Minibinder variants against a Shinella phage tail assembly protein

The target is a phage tail assembly protein from Shinella, possibly a single domain of it.

Target sequence: MATETIAFSRKVEYGDQTFTAITLREMEAGDYFDAAALVRENASRAELEAQVAAICADVPFALIRKLRPADIVKVSRWYDRQWEGEKSEGDGDDVEDPSTAGAAGQPS

Starting binder sequence: HDYLEIFEEAFEAIFEIFRKTRDEEIKRIARRLAEYAFEFFQRIKRGASERKVEFLRRFLEFLRRFERELN

Co-folded model of the target and the binder:
Amino acid sequence: MATETIAFSRKVEYGDQTFTAITLREMEAGDYFDAAALVRENASRAELEAQVAAICADVPFALIRKLRPADIVKVSRWYDRQWEGEKSEGDGDDVEDPSTAGAAGQPS
Amino acid sequence: HDYLEIFEEAFEAIFEIFRKTRDEEIKRIARRLAEYAFEFFQRIKRGASERKVEFLRRFLEFLRRFERELN
Repeated sequence: MATETIAFSRKVEYGDQTFTAITLREMEAGDYFDAAALVRENASRAELEAQVAAICADVPFALIRKLRPADIVKVSRWYDRQWEGEKSEGDGDDVEDPSTAGAAGQPS
Repeated sequence: HDYLEIFEEAFEAIFEIFRKTRDEEIKRIARRLAEYAFEFFQRIKRGASERKVEFLRRFLEFLRRFERELN
């Protein structure tokens, strides 16, 4: 099962636990359905996305709500990747992952 | 009413459409269908009716036909 680990920009405390990262498995149809059933009435799409992430990471939804904006963006990017086509290994002109490119230099 | 079961099947059908197609436009449509289904799920949770459930059943039939035609 493919997974992705999101490292937080700073530690997050929830209850008596401290989290520095979450590991998200791939989203399946059941995860989307379960998230839709769990969110509050009139939840936004952003709230649904966060609930999907919580399910796929096996963490409380309330933990996701405690993330800094910079880390919420990482969760949002993970969610967008769940809806991308086949993983392209040399296909097209995708934005390069800095870790794949060996650091730093950002094309604009 | 078994609308929960119908929604579960609808989401499964949408994700099968997403997985089966190689057409990027159809993948984007599948994502939009999931968003539509989520919004409809929210509306049914506020108040189910026979009319809403019948529409949902027809929506599922559409999704299943769409999925089969991708072969």

All structures and binding effects described here come from computation, not from measurement.

The first variant gives the binder tryptophan in place of Phe15 and asparagine in place of both Lys27 and Arg31. Computed binding goes down sharply, with no reliable placement on the target. In the starting design, which remains the parent sequence, Phe15 lies against target Met27, Glu28, Ala29, Tyr32 and Trp83, Lys27 touches target Gly85, and Arg31 forms a salt bridge with target Asp80. Tryptophan may be too bulky for its site, and asparagine cannot form that bridge.

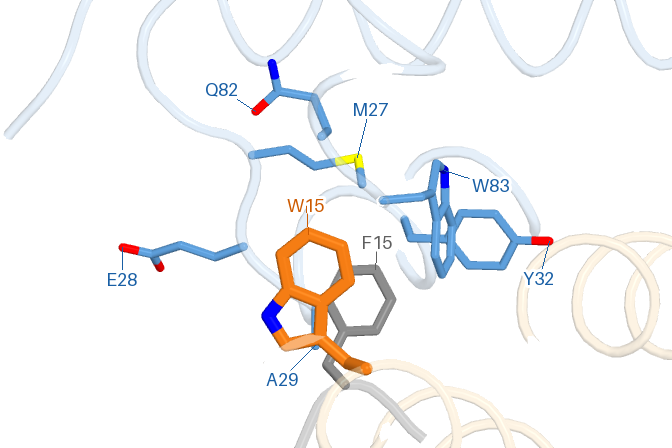
Tryptophan in place of binder Phe15 near target Tyr32 and Trp83, with the old side chain gray, the new one orange and target residues blue. Here and below, any dashes link polar atoms that lie close in one sampled model; a bond that most other predictions lack is treated as absent in the text.

Alanine in place of Phe7, tryptophan in place of Ala34 and histidine in place of Arg46 are together predicted to weaken binding greatly. The modelled complex is too uncertain to interpret. In the parent, binder Ala34 sits against target Tyr32 and Trp83, so a large ring there plausibly collides with them. Altering binder Phe7, which grazes target Phe33, and Arg46, which hydrogen-bonds to target Asn42, may add to the cost.

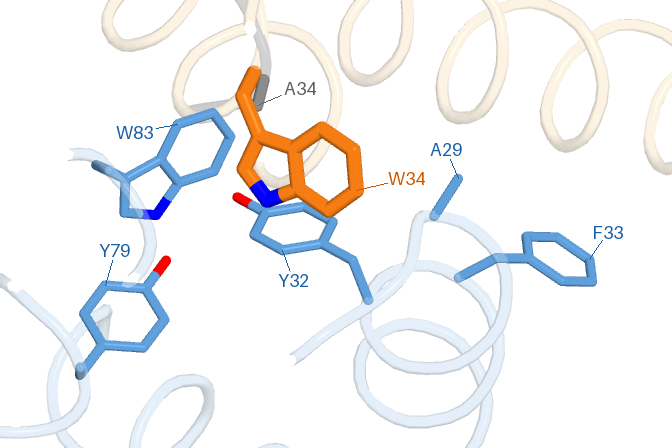
Tryptophan in place of binder Ala34, shown with target Tyr32, Phe33 and Trp83.

With arginine in place of each of the binder's Glu8, Glu24 and Glu25, predicted affinity is higher, and this variant becomes the parent sequence. The contacts at these positions do not explain why. Arg8 lies against target Phe33 as the glutamate does, position 24 gives up a faint contact with target Gly85, and position 25 has no lasting partner either way. A more positive binder may suit the target's acidic C-terminal stretch, but no mutation can be credited alone.

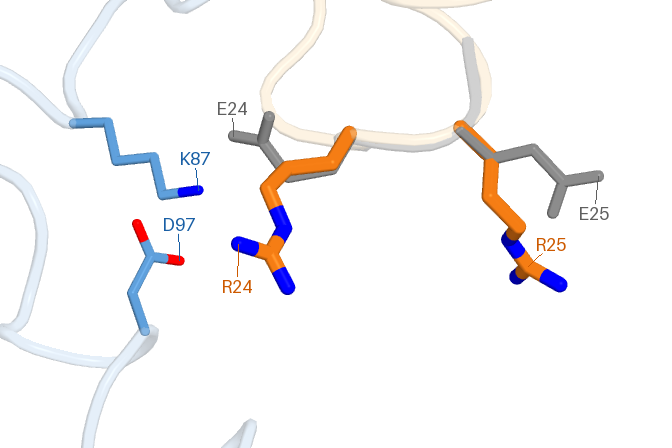
Arginine in place of binder Glu24 and Glu25, shown with target Lys87 and Asp97.

Glutamate in place of Phe15, with histidine in place of Phe18 and Phe38, is computed to be very unfavorable. No trustworthy binding mode emerges. In the parent, binder Phe15 and Phe18 both touch target Trp83, while Phe38, on the second helix, covers target Ala36, Val39 and Leu48. Polar side chains are probably poor partners for these hydrophobic surfaces, especially a charged one that would be buried.

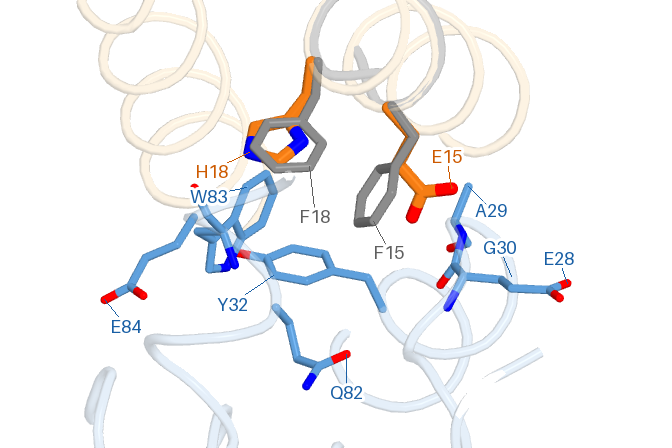
Glutamate in place of binder Phe15 and histidine in place of Phe18, near target Ala29, Tyr32 and Trp83.

The next variant has aspartate in place of Glu35 and asparagine in place of Arg46. Predicted affinity is much lower. Yet binder Asp35 keeps the salt bridge to target Arg45, and Asn46 still touches target Glu41 and hydrogen-bonds to Asn42. Elsewhere, binder Arg31 gains contact with target Tyr79 and Asp80, while binder Phe41 loses target Phe33. Shorter side chains may hold the same partners with poorer geometry, though the contacts hardly account for so large a drop.

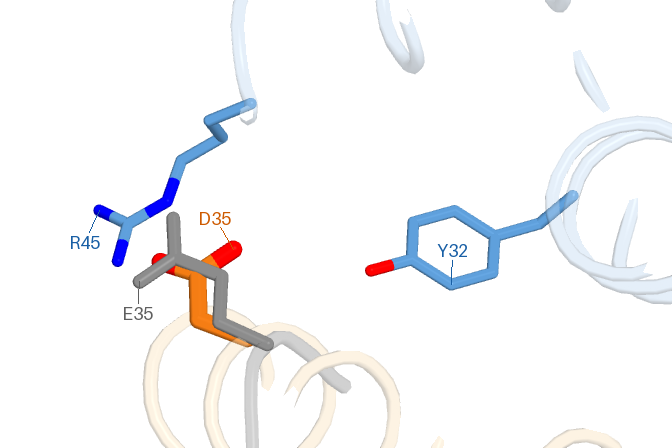
Aspartate in place of binder Glu35, shown with target Tyr32 and Arg45.

Valine in place of both Ala34 and Phe41 is expected to reduce affinity substantially. Binder Val34 still meets target Tyr32 and Trp83, but its backbone no longer hydrogen-bonds to Tyr32. Binder Val41 only brushes target Ala36, whereas phenylalanine spans Phe33, Ala36 and Ala37. The likely picture is crowding at one site and a gap at the other, which new contacts from binder Phe11 and Lys45 do not offset.

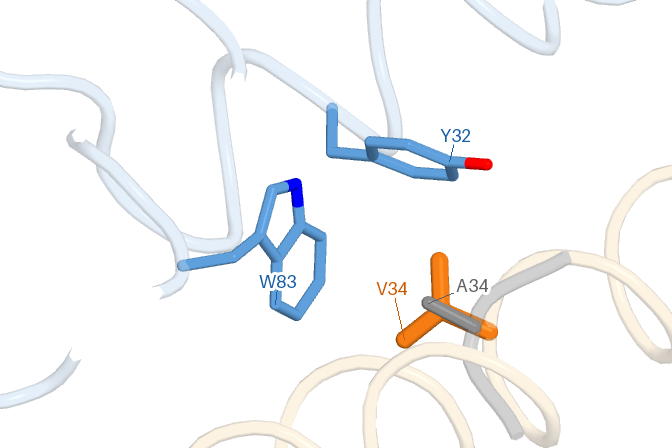
Valine in place of binder Ala34, beside target Tyr32 and Trp83.

When the binder carries isoleucine in place of Leu4, tryptophan in place of Glu12 and methionine in place of Ala34, computed binding goes down steeply. Met34 keeps alanine's contacts, including the backbone hydrogen bond, Trp12 still touches target Ala29, and position 4 loses only a marginal contact. Despite gains nearby, binder Phe15 parts from target Tyr32, and binder Phe7 and Phe41 from target Phe33. The added bulk may be prying these aromatic rings apart.

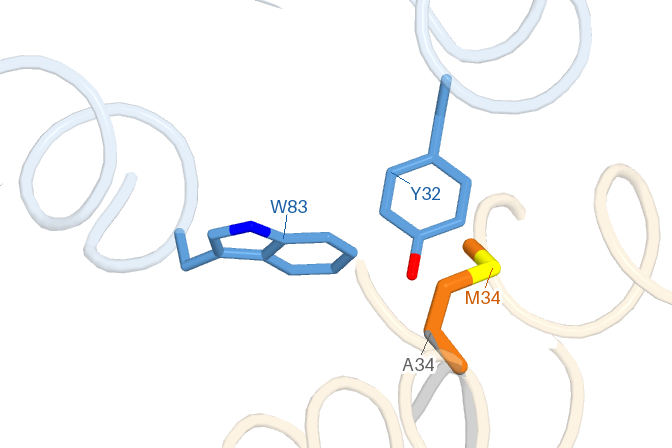
Methionine in place of binder Ala34, next to target Tyr32 and Trp83.

Putting valine in place of Phe38 and threonine in place of Phe41 is predicted to weaken binding severely. The binder shifts on the target. Its Val38 touches target Tyr32, Ala36 and Leu48 but not Val39, and its Thr41 makes no lasting contact. Binder Arg46 gains a salt bridge to target Glu41, while binder Glu35 lies less closely against target Arg45. Both new side chains seem too short to cover the hydrophobic face of the target helix.

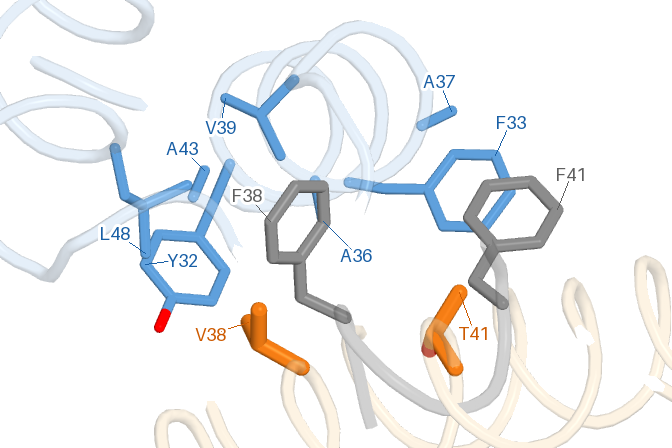
Valine in place of binder Phe38 and threonine in place of Phe41, near target Phe33, Ala36, Val39 and Leu48.

For threonine in place of Ala34 with isoleucine in place of Phe41, predicted affinity is far lower. Binder Thr34 retains alanine's contacts, but Ile41 no longer reaches target Phe33, Ala36 or Ala37, and binder Gln42 loses its hydrogen bond to the backbone of target Arg40. Hydrophobicity alone appears insufficient at position 41, where a side chain that branches near the backbone may lack the reach.

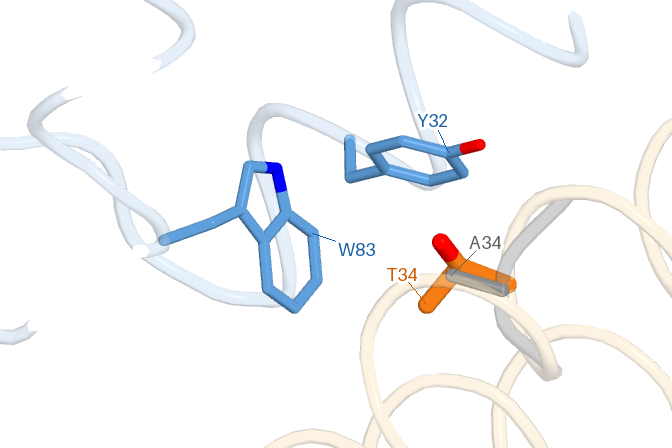
Threonine in place of binder Ala34, with target Tyr32 and Trp83.

Another variant combines histidine in place of Phe15, leucine in place of Phe38 and tryptophan in place of Phe41. It is computed to be highly unfavorable and cannot be docked with confidence. Histidine is more polar than phenylalanine, leucine smaller and tryptophan larger, so each could spoil the parent's fit along the target surface from Met27 to Val39.

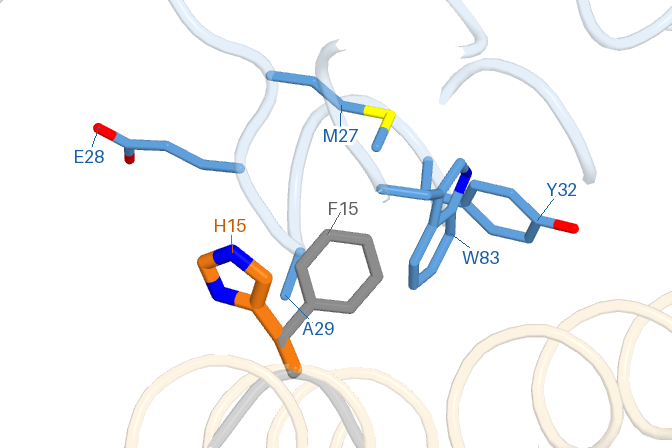
Histidine in place of binder Phe15, shown with target Met27, Ala29, Tyr32 and Trp83.

With tryptophan in place of Arg31 and glutamine in place of Ala34, computed binding goes down by a wide margin. The binder's position becomes uncertain. In the parent, both residues border target Trp83, and Arg31 also pairs with target Asp80. These mutations remove the positive charge and probably overfill the space around that tryptophan.

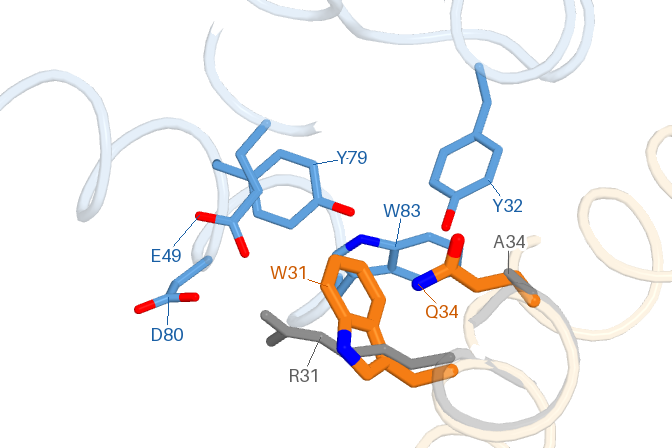
Tryptophan in place of binder Arg31 and glutamine in place of Ala34, near target Tyr32, Asp80 and Trp83.

Leucine in place of Phe18, isoleucine in place of Arg31 and phenylalanine in place of Glu35 are expected to reduce affinity greatly, leaving no dependable model of the complex. Hydrophobic side chains cannot form the parent's salt bridges from binder Arg31 to target Asp80 and from binder Glu35 to target Arg45. Those target charges may be left poorly satisfied, and leucine offers target Trp83 less surface than a ring does.

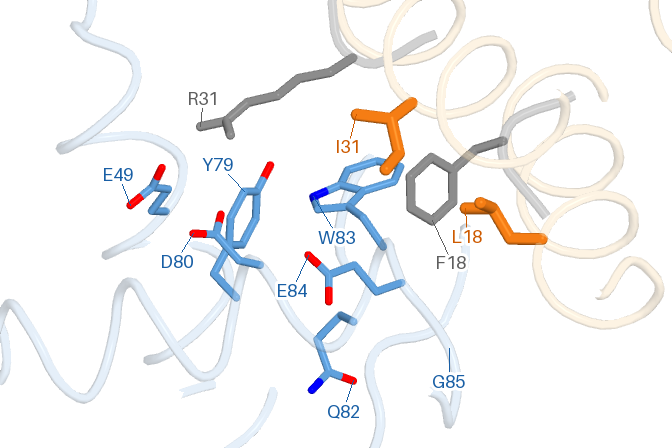
Isoleucine in place of binder Arg31 and leucine in place of Phe18, shown with target Tyr79, Asp80 and Trp83.

A variant with phenylalanine in place of Arg31 and glutamine in place of Arg46 has much lower predicted affinity. Binder Phe31 still rests on target Trp83 but has no salt bridge to Asp80. Binder Gln46 keeps its contacts with target Glu41 and Asn42, while binder Phe7 loses target Phe33. The missing bridge is the most evident suspect, although both mutations remove a positive charge near an acidic target residue.

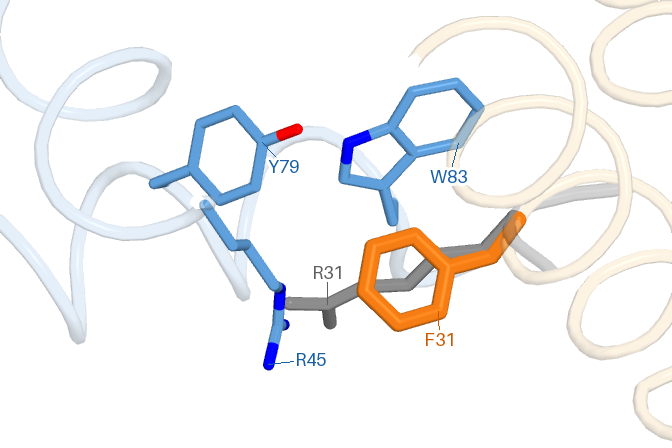
Phenylalanine in place of binder Arg31, near target Arg45, Tyr79 and Trp83.

Valine in place of Leu4, isoleucine in place of Arg31 and leucine in place of Gln42 are predicted to weaken binding considerably. No convincing complex forms. Binder Leu4 is peripheral in the parent, so the likelier causes are the loss of Arg31's pairing with target Asp80 and of Gln42's hydrogen bond to the backbone of target Arg40, neither of which an aliphatic side chain can supply.

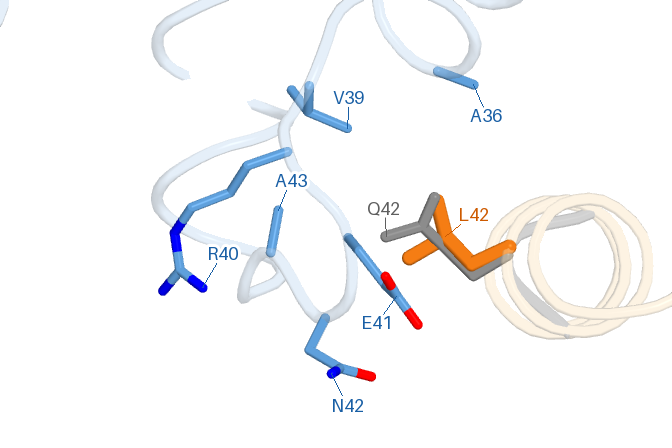
Leucine in place of binder Gln42, beside target Val39, Arg40, Glu41 and Asn42.

The combination of asparagine in place of Phe7, leucine in place of Arg8 and isoleucine in place of Phe38 is computed to be strongly unfavorable, and its binding mode is unresolved. In the parent, binder Phe7 and Arg8 both meet target Phe33. Asparagine probably covers that ring poorly, and isoleucine may not span target Ala36, Val39 and Leu48 as binder Phe38 does.

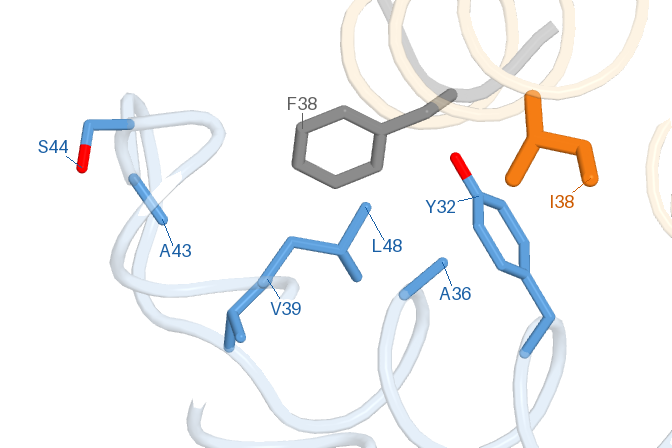
Isoleucine in place of binder Phe38, shown with target Tyr32, Ala36, Val39 and Leu48.

Methionine in place of Phe41, together with alanine in place of Glu69, is predicted to strengthen binding. Both mutations join the parent sequence. Binder Met41 touches the same target residues as phenylalanine: Phe33, Ala36 and Ala37. Its long, flexible chain may settle better on this patch while keeping the reach that valine, threonine and isoleucine lack. Position 69, on the third helix, has no stable target contact, but removing its negative charge could also contribute.

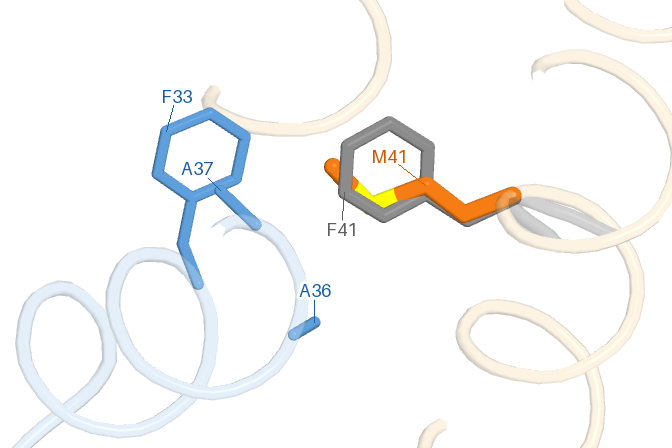
Methionine in place of binder Phe41, next to target Phe33, Ala36 and Ala37.

With aspartate in place of both Arg24 and Glu39, computed binding is essentially unchanged, and the parent is kept. Binder position 24 has no persistent partner with either charge, Asp39 preserves the salt bridge to target Arg45, and binder Phe38 gains contact with that arginine. This suggests that either acid serves at position 39 and that a positive charge at position 24 is not essential.

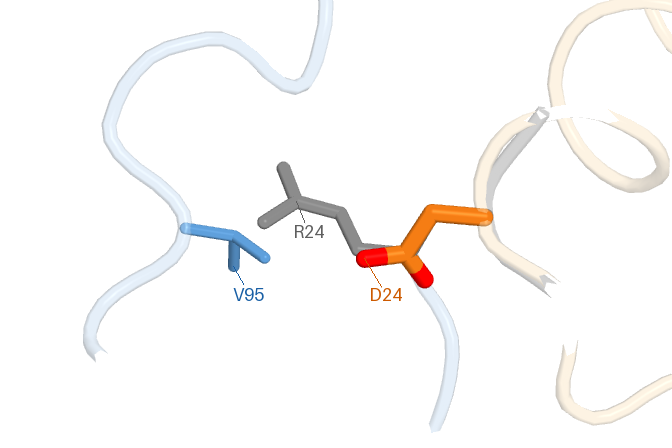
Aspartate in place of binder Arg24, shown with target Val95.

Glutamine in place of Glu12, valine in place of Gln42 and tyrosine in place of Phe55 make computed binding go down. Binder position 12 still just grazes target Ala29. Val42 trades the hydrogen bond to the backbone of target Arg40 for a faint contact with target Glu41, a plausible source of the loss. Binder Tyr55 and Phe59 pick up Gln106, Pro107 and Ala104 in the target's tail, apparently without compensating.

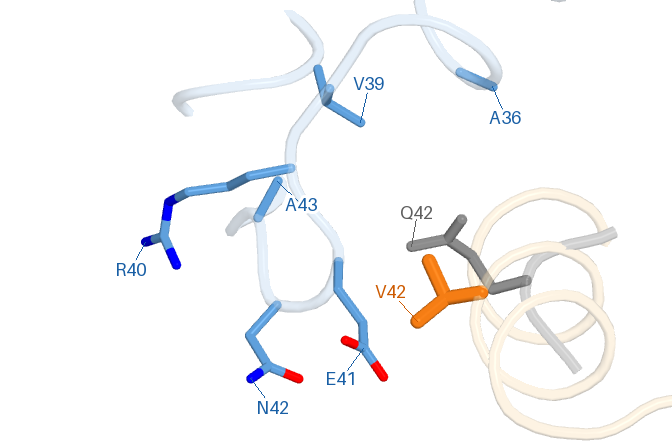
Valine in place of binder Gln42, near target Val39, Arg40, Glu41 and Asn42.

Glutamine in place of Phe15, leucine in place of Tyr36 and valine in place of Phe38 are expected to reduce affinity sharply, and the binder finds no well-defined position. Its Tyr36 makes no consistent target contact in the parent. The loss more likely comes from removing the two rings that cover the target's hydrophobic patches, one at Tyr32 and Trp83 and the other at Val39 and Leu48.

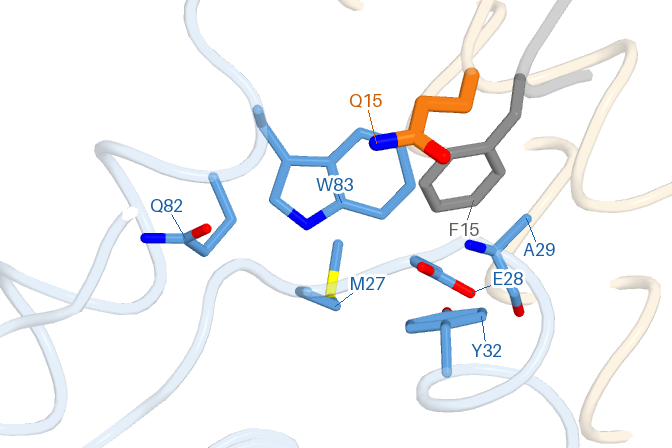
Glutamine in place of binder Phe15, shown with target Met27, Ala29, Tyr32 and Trp83.

The best design overall carries Arg8, Arg24, Arg25, Met41 and Ala69. Its predicted affinity is much higher than the starting design's, and its interface is modelled with confidence.

Final binder sequence: HDYLEIFREAFEAIFEIFRKTRDRRIKRIARRLAEYAFEFMQRIKRGASERKVEFLRRFLEFLRRFERALN

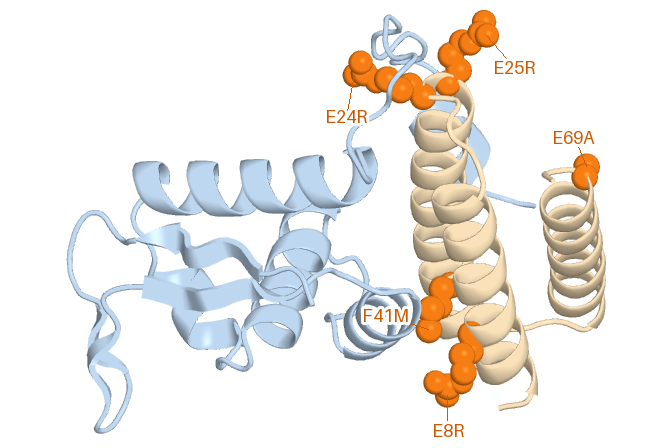
The final complex, with the target pale blue, the binder pale orange and side chains that differ from the start as orange spheres.

The predictions favor a binder whose first two helices cover the target's Tyr32, Phe33 and Trp83 and the patch formed by Ala36, Val39 and Leu48. Binder phenylalanines at 7, 11, 15, 18 and 38 provide much of that cover, with Arg8 alongside target Phe33. Position 34 appears to need something as small as alanine, and position 41 a long hydrophobic side chain such as methionine.

Around this core, the models favor binder Arg31 opposite target Asp80, and binder Glu35 and an acid at 39 opposite target Arg45. Binder Gln42 and Lys45 supply hydrogen bonds to the target backbone, and Arg46 is best retained. A more positive overall charge may also help. Since the mutations come in groups, these individual preferences are inferences. On that basis, the changes to avoid are polar or resized replacements for Phe15 and Phe38, bulk at 34, short branched side chains at 41, and hydrophobic residues in place of the salt-bridge and hydrogen-bond partners.